Engineer: The target is the FixH protein from Dyadobacter, possibly just one domain of it, and the binder is a nanobody.

Target sequence: MTYQPNSQQVTFVLPMYFTKAEIVFSKSSKSLENFSFKIVPTSKPVHAISTEILEKGQWLAQLIWSQGKSQFCSEQVIDIN

Starting nanobody: QVQLQESGGGLVQAGESLRLSCAASGGTSGVYIMGWFRQAPGKEREFVASILWSRGRTYAMDFVKGRFTISRDNSKNTLYLQMNSLKPEDTAVYYCAARSRPGTINVEEDYDYWGQGTQVTVSS

What does the site look like?

Analyst: It is mostly strand and loop. The target's Phe35, Phe37 and Ile53 offer hydrophobic surface, with Ser36, Lys38, Glu33 and Glu55 among their polar neighbours. Numbering is sequential along each chain, without an antibody scheme. All structures and binding effects here are computed, not measured.

Engineer: What do R55F and R57N do in the binder's CDR2?

Analyst: The variant ranks worse and is not kept. Arg55 forms salt bridges with target Glu33 and Glu55, while Arg57 lies along target Ile53, Leu54 and Glu55, hydrogen bonding to the Leu54 backbone. The variant has no reliable placement, but removing positive charge beside glutamates is a plausible cost.

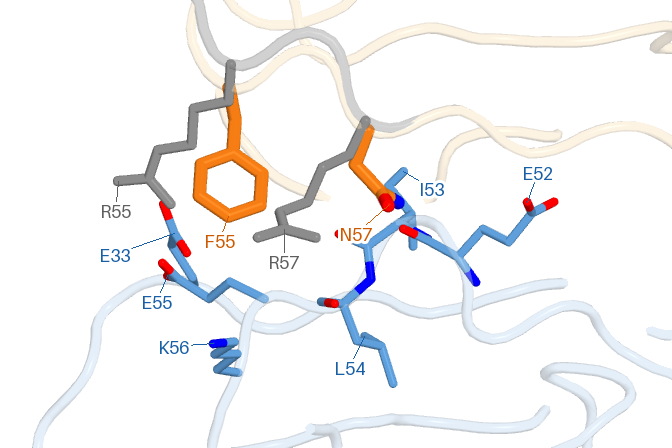
R55F and R57N overlaid on the earlier pose near target Glu33 and Glu55, with old side chains gray, new ones orange and target residues blue. In every panel, a dashed line is a polar contact in that particular model; some don't hold up in repeat predictions, and the text doesn't count them.

Engineer: And R99I with P102R, in CDR3?

Analyst: The ranking is essentially unchanged, so the starting sequence remains the working design. Position 99 makes no lasting contact either way. Unlike the proline, Arg102 reaches target Leu32 and Asn34, hydrogen bonding to the Leu32 backbone. Losses elsewhere, including binder Thr104's hydrogen bond to target Ser36, may offset that.

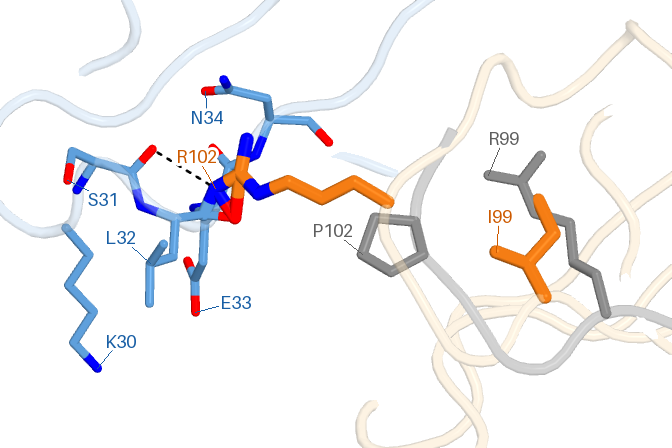
R99I and P102R with target Leu32, Glu33 and Asn34.

Engineer: What about R57W with N106G?

Analyst: They are predicted to impair binding and are dropped. Arg57 is replaced again, and CDR3 gives up Asn106, which rests against target Lys38 and hydrogen bonds to its backbone. With the variant's position uncertain, either edit could be responsible.

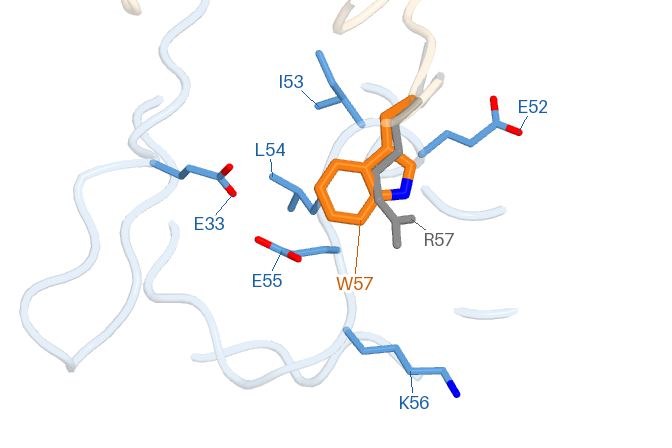
R57W overlaid on the earlier pose near target Ile53, Leu54 and Glu55.

Engineer: How does I105Q fare alone?

Analyst: It gives a poorer predicted binder, so isoleucine stays. In CDR3, Ile105 nestles against target Phe35 and Phe37 and pairs backbone to backbone with Ser36. No dependable pose emerges for glutamine, whose polar amide probably suits those rings less well.

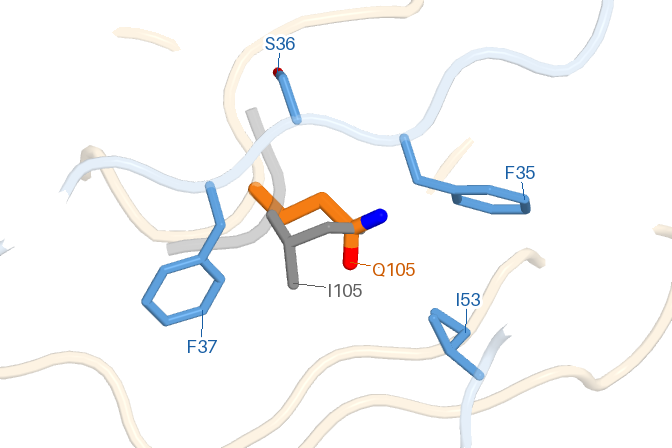
I105Q with target Phe35, Ser36 and Phe37.

Engineer: What happens with T58S and Y59F in CDR2?

Analyst: This variant ranks better and becomes the working design. Thr58 only grazes target Glu52 and Ile53, whereas Ser58 makes a backbone hydrogen bond with Ile53. Phe59 keeps the tyrosine's contacts with target Phe37 and Ser50 and adds Ile53. Shedding a methyl and a hydroxyl may allow a closer fit, though the credit cannot be divided.

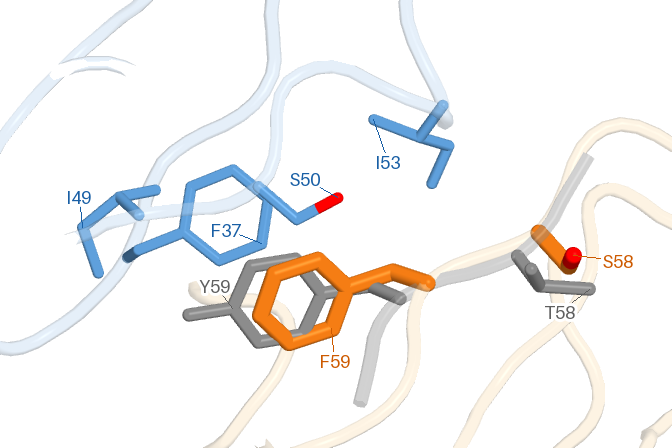
T58S and Y59F with target Phe37, Ser50 and Ile53.

Engineer: And I105Q on this background?

Analyst: It is predicted to destabilize the complex and is set aside. Here Ile105 contacts target Phe37 and pairs with the Ser36 backbone, while the glutamine variant again cannot be placed with confidence.

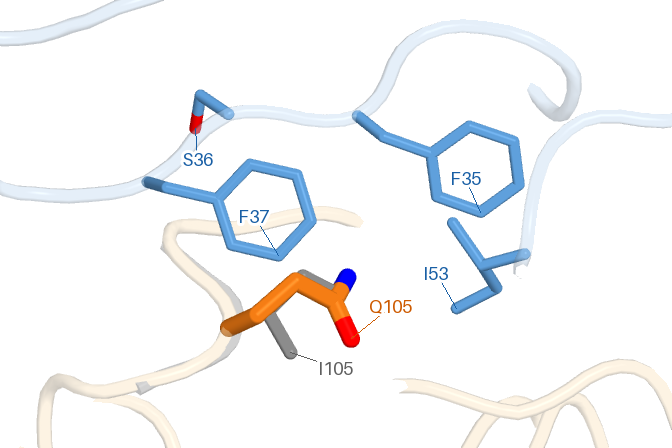
I105Q beside target Ser36 and Phe37.

Engineer: What does F59P do?

Analyst: It ranks far worse, so Phe59 stays. That ring spans target Phe37, Ser50 and Ile53. Proline has neither its reach nor a backbone NH, so it may both uncover the patch and distort the binder's strand. The pose is too uncertain to tell.

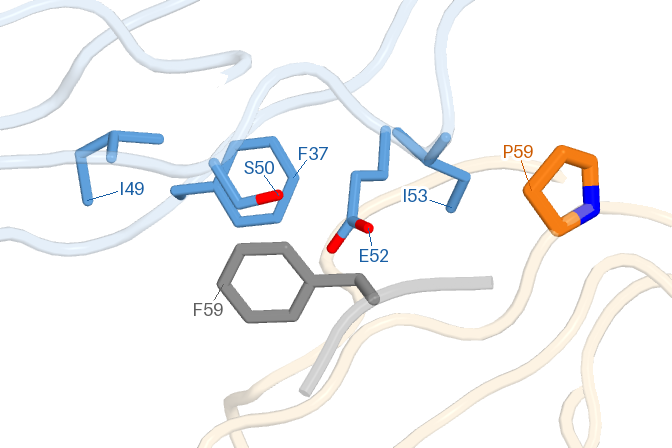
F59P overlaid on the earlier pose near target Phe37, Ser50 and Ile53.

Engineer: How about L52H in CDR2 with T104V in CDR3?

Analyst: The pair is predicted to impair binding and is not adopted. Leu52 touches target Phe35 and Ile53, but histidine retains only Phe35. Val104 keeps threonine's contacts with target Phe37 and Lys38 and adds Ser36, though it has no hydroxyl to offer. Less hydrophobic cover at position 52 or less polarity at 104 could explain the result.

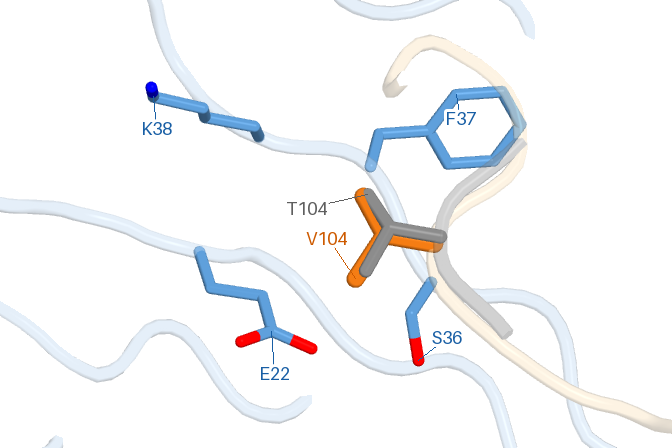
T104V with target Ser36, Phe37 and Lys38.

Engineer: And F59Y together with I105Q?

Analyst: The result is a poorer predicted binder, with no trustworthy pose, and the working design stands. Both edits put polar groups where hydrophobic side chains meet target Phe37. Since I105Q ranks worse alone, this says little about tyrosine.

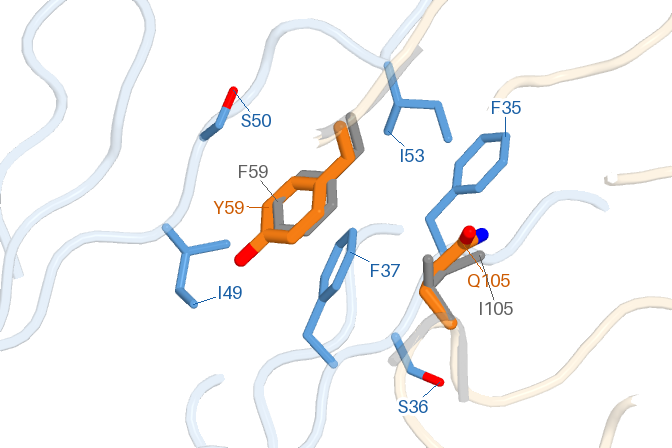
F59Y and I105Q with target Phe35, Phe37 and Ile53.

Engineer: What about S50P, in the binder's CDR2?

Analyst: It is predicted to stabilize the complex and is carried forward. The serine has no persistent target contact, while proline's nonpolar ring meets target Ile53. Binder Phe59 also gains target Glu52, and Gly103's backbone bonds to target Ser36, although Ser58 loses its bond to Ile53. Better cover of that isoleucine plausibly contributes.

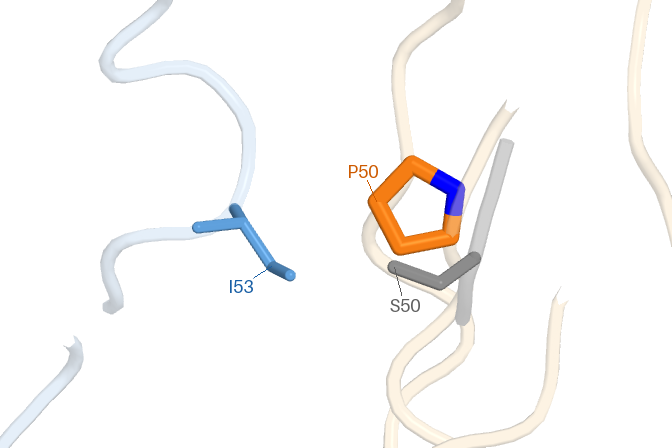
S50P with target Ile53.

Engineer: What comes of Y32W in CDR1 with L52H?

Analyst: Together they are predicted to improve binding, and both join the working design. Trp32 and His52 keep their predecessors' contacts with target Phe35, and each adds a hydrogen bond to target Glu33, while position 52 lets go of Ile53. Rings bearing an NH suit an aromatic residue beside a carboxylate. L52H also appears in a variant that ranks worse, so its value may depend on its partners.

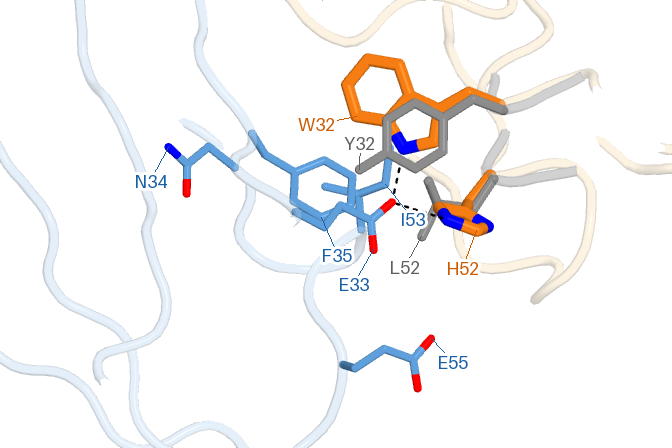
Y32W and L52H with target Glu33 and Phe35.

Engineer: And the reversions W32Y and F59Y?

Analyst: They rank worse and are discarded. Tyr32 still touches target Phe35 but bonds to the Asn34 backbone instead of Glu33, and binder His52 loses its Glu33 bond too. Tyr59 keeps all of phenylalanine's contacts. That points toward the Glu33 bonds, without clearing the added hydroxyl at 59.

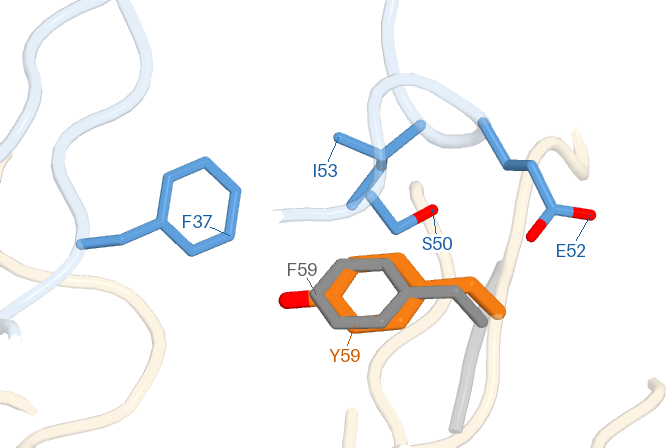
F59Y with target Phe37, Ser50, Glu52 and Ile53.

Engineer: How does I105Q do in the current working design?

Analyst: It is predicted to impair binding, so Ile105 remains. Glutamine preserves both the backbone pairing with target Ser36 and the contact with Phe37, but binder Thr104 loses its backbone bond to Ser36. Touching the ring is apparently not enough, and a hydrophobic side chain seems to fit better.

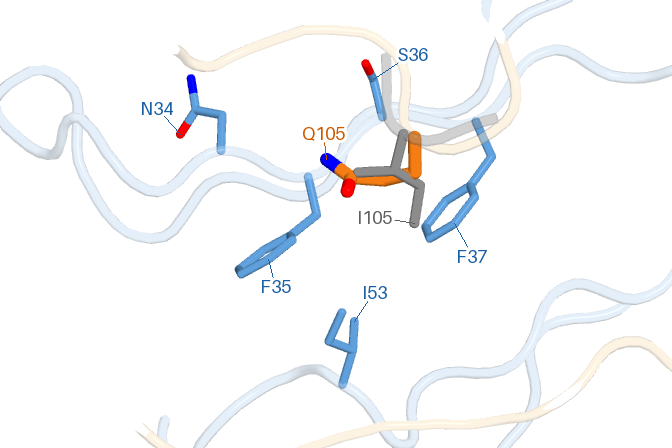
I105Q near target Phe35, Ser36 and Phe37.

Engineer: What about R55G with N106Q?

Analyst: This is a much poorer predicted binder and is not kept. Glycine forfeits the salt bridges to target Glu33 and Glu55. Gln106 retains asparagine's contacts with target Phe37 and Lys38, yet the CDR3 bonds to Ser36 rearrange and binder Val107 leaves Lys38. The lost charge is an obvious suspect, but the longer amide may also disturb the loop.

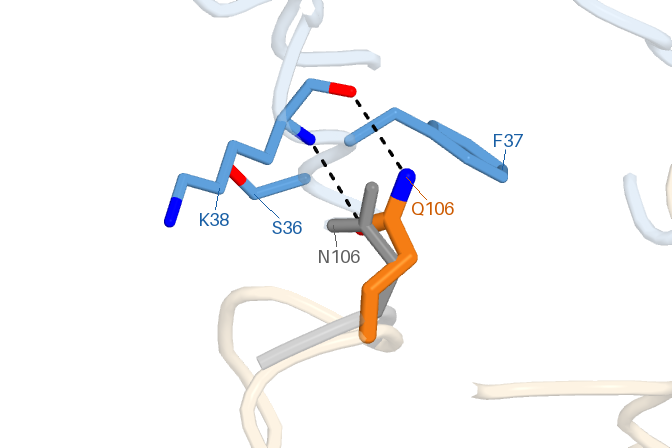
N106Q with target Ser36, Phe37 and Lys38.

Engineer: And R57P with T104I?

Analyst: The variant ranks far worse, leaving the working design as it is. Arg57 bonds to the backbones of target Glu52 and Leu54, whereas proline merely brushes Glu52. Ile104 reaches target Glu22 but loses threonine's hydrogen bonds to Ser36. Binder Phe59 also leaves target Phe37, Ser50 and Glu52, suggesting a wider shift that new contacts fail to repay.

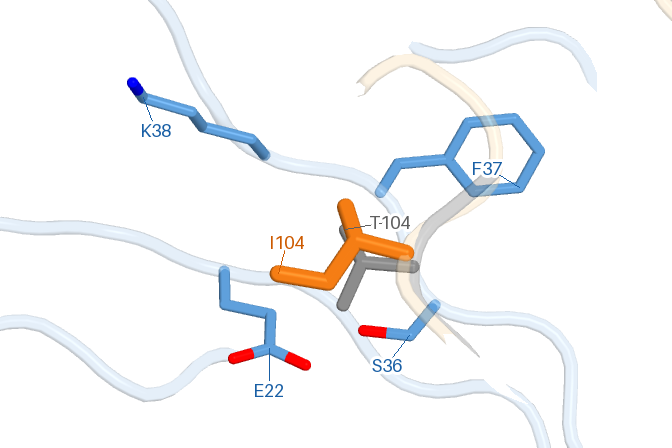
T104I with target Glu22, Ser36, Phe37 and Lys38.

Engineer: What do W32R and S58T do?

Analyst: They are predicted to destabilize the complex substantially, and neither is retained. Arg32 forms a salt bridge with target Glu33 but gives up tryptophan's contact with Phe35. Position 58 only skims the target either way, and binder Thr104 loses its backbone bond to target Ser36. Charge may be no substitute for an aromatic face here, though S58T could share the cost.

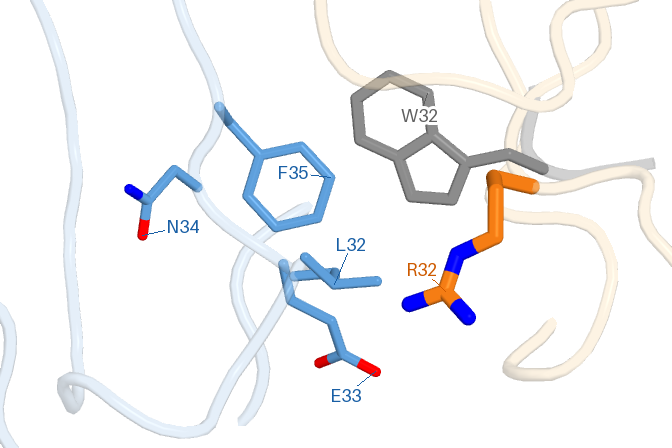
W32R with target Glu33 and Phe35.

Engineer: How about F59M with N106Q?

Analyst: Predicted binding is greatly impaired, so both are dropped. Met59 keeps target Phe37, Ser50 and Ile53 but loses Glu52, and Gln106 holds asparagine's contacts. Elsewhere, binder Arg55 loses target Glu33, and the Gly103 and Thr104 backbones lose their bonds to target Ser36. Both N106Q variants disturb those bonds, hinting that glutamine shifts CDR3, but a flexible methionine may also replace the ring poorly.

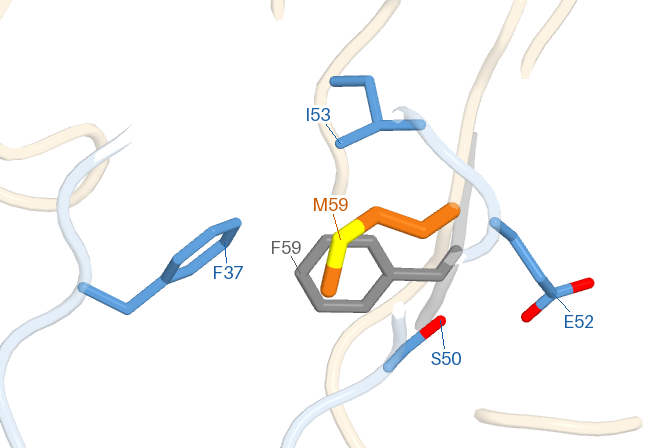
F59M with target Phe37, Ser50, Glu52 and Ile53.

Engineer: And F59W with V107I?

Analyst: That combination ranks worse and is not taken up. In CDR3, Ile107 touches target Lys38 just as valine does. Trp59 keeps target Phe37, Ser50 and Glu52, but both it and binder Pro50 lose Ile53, and Gly103 loses its bond to target Ser36. The larger ring may push the surfaces apart.

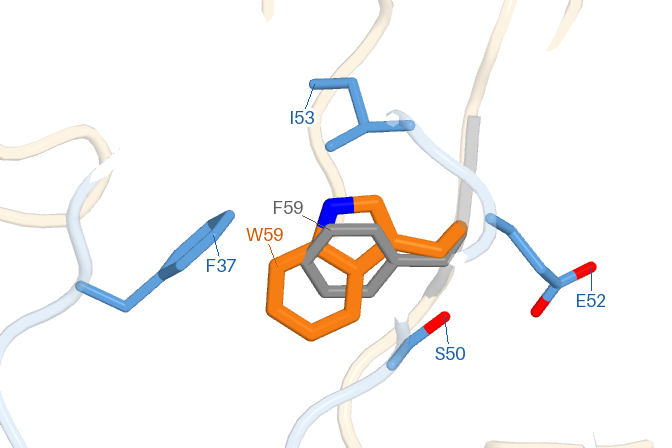
F59W with target Phe37, Ser50, Glu52 and Ile53.

Engineer: What about R57L with N106F?

Analyst: They make a far poorer predicted binder and are left out. Neither new side chain can reproduce the original's hydrogen bonding, to the target's Glu52 and Leu54 backbone for Arg57 or its Lys38 backbone for Asn106. No credible pose is available to confirm that explanation.

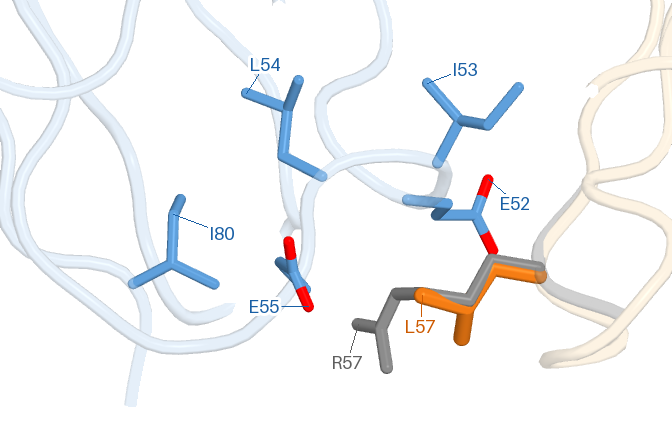
R57L with target Glu52, Ile53, Leu54 and Glu55.

Engineer: Which design comes out best overall?

Analyst: The one carrying Y32W, S50P, L52H, T58S and Y59F. It ranks far better than the start, with moderate confidence in its predicted interface.

Final sequence: QVQLQESGGGLVQAGESLRLSCAASGGTSGVWIMGWFRQAPGKEREFVAPIHWSRGRSFAMDFVKGRFTISRDNSKNTLYLQMNSLKPEDTAVYYCAARSRPGTINVEEDYDYWGQGTQVTVSS

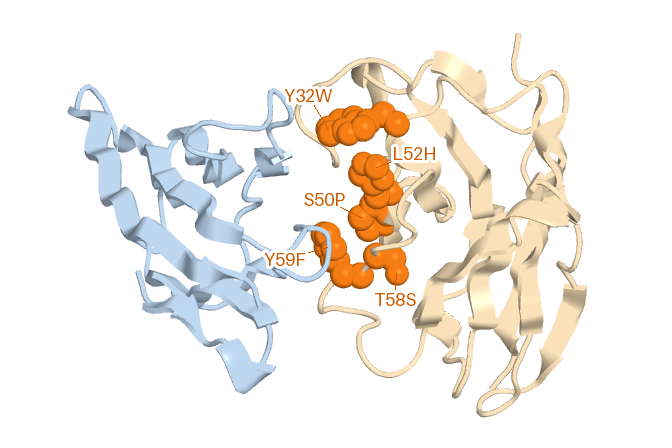
The final complex, with the target pale blue, the binder pale orange and side chains that differ from the start as orange spheres.

Engineer: So what does this target want from a binder?

Analyst: The predictions favor hydrophobic cover bordered by hydrogen bonds and positive charge. Around target Phe37 and Ile53, they prefer binder Phe59, Ile105 and Pro50. At target Phe35 and Glu33, they favor rings that can donate hydrogen bonds, Trp32 and His52. Binder Arg55 complements the target's glutamates, and Arg57 bonds to the backbone of the loop around Ile53. Along target Ser36 to Lys38, CDR3 supplies backbone pairing and the compact polar side chains Thr104 and Asn106.

The clearest edits to avoid are glutamine at 105 and proline at 59, each of which ranks worse alone. Variants that remove either arginine, or replace Trp32, Thr104 or Asn106, also rank worse, as do those swapping Phe59 for tyrosine, methionine or tryptophan. Those edits come in pairs, so their individual costs are less certain.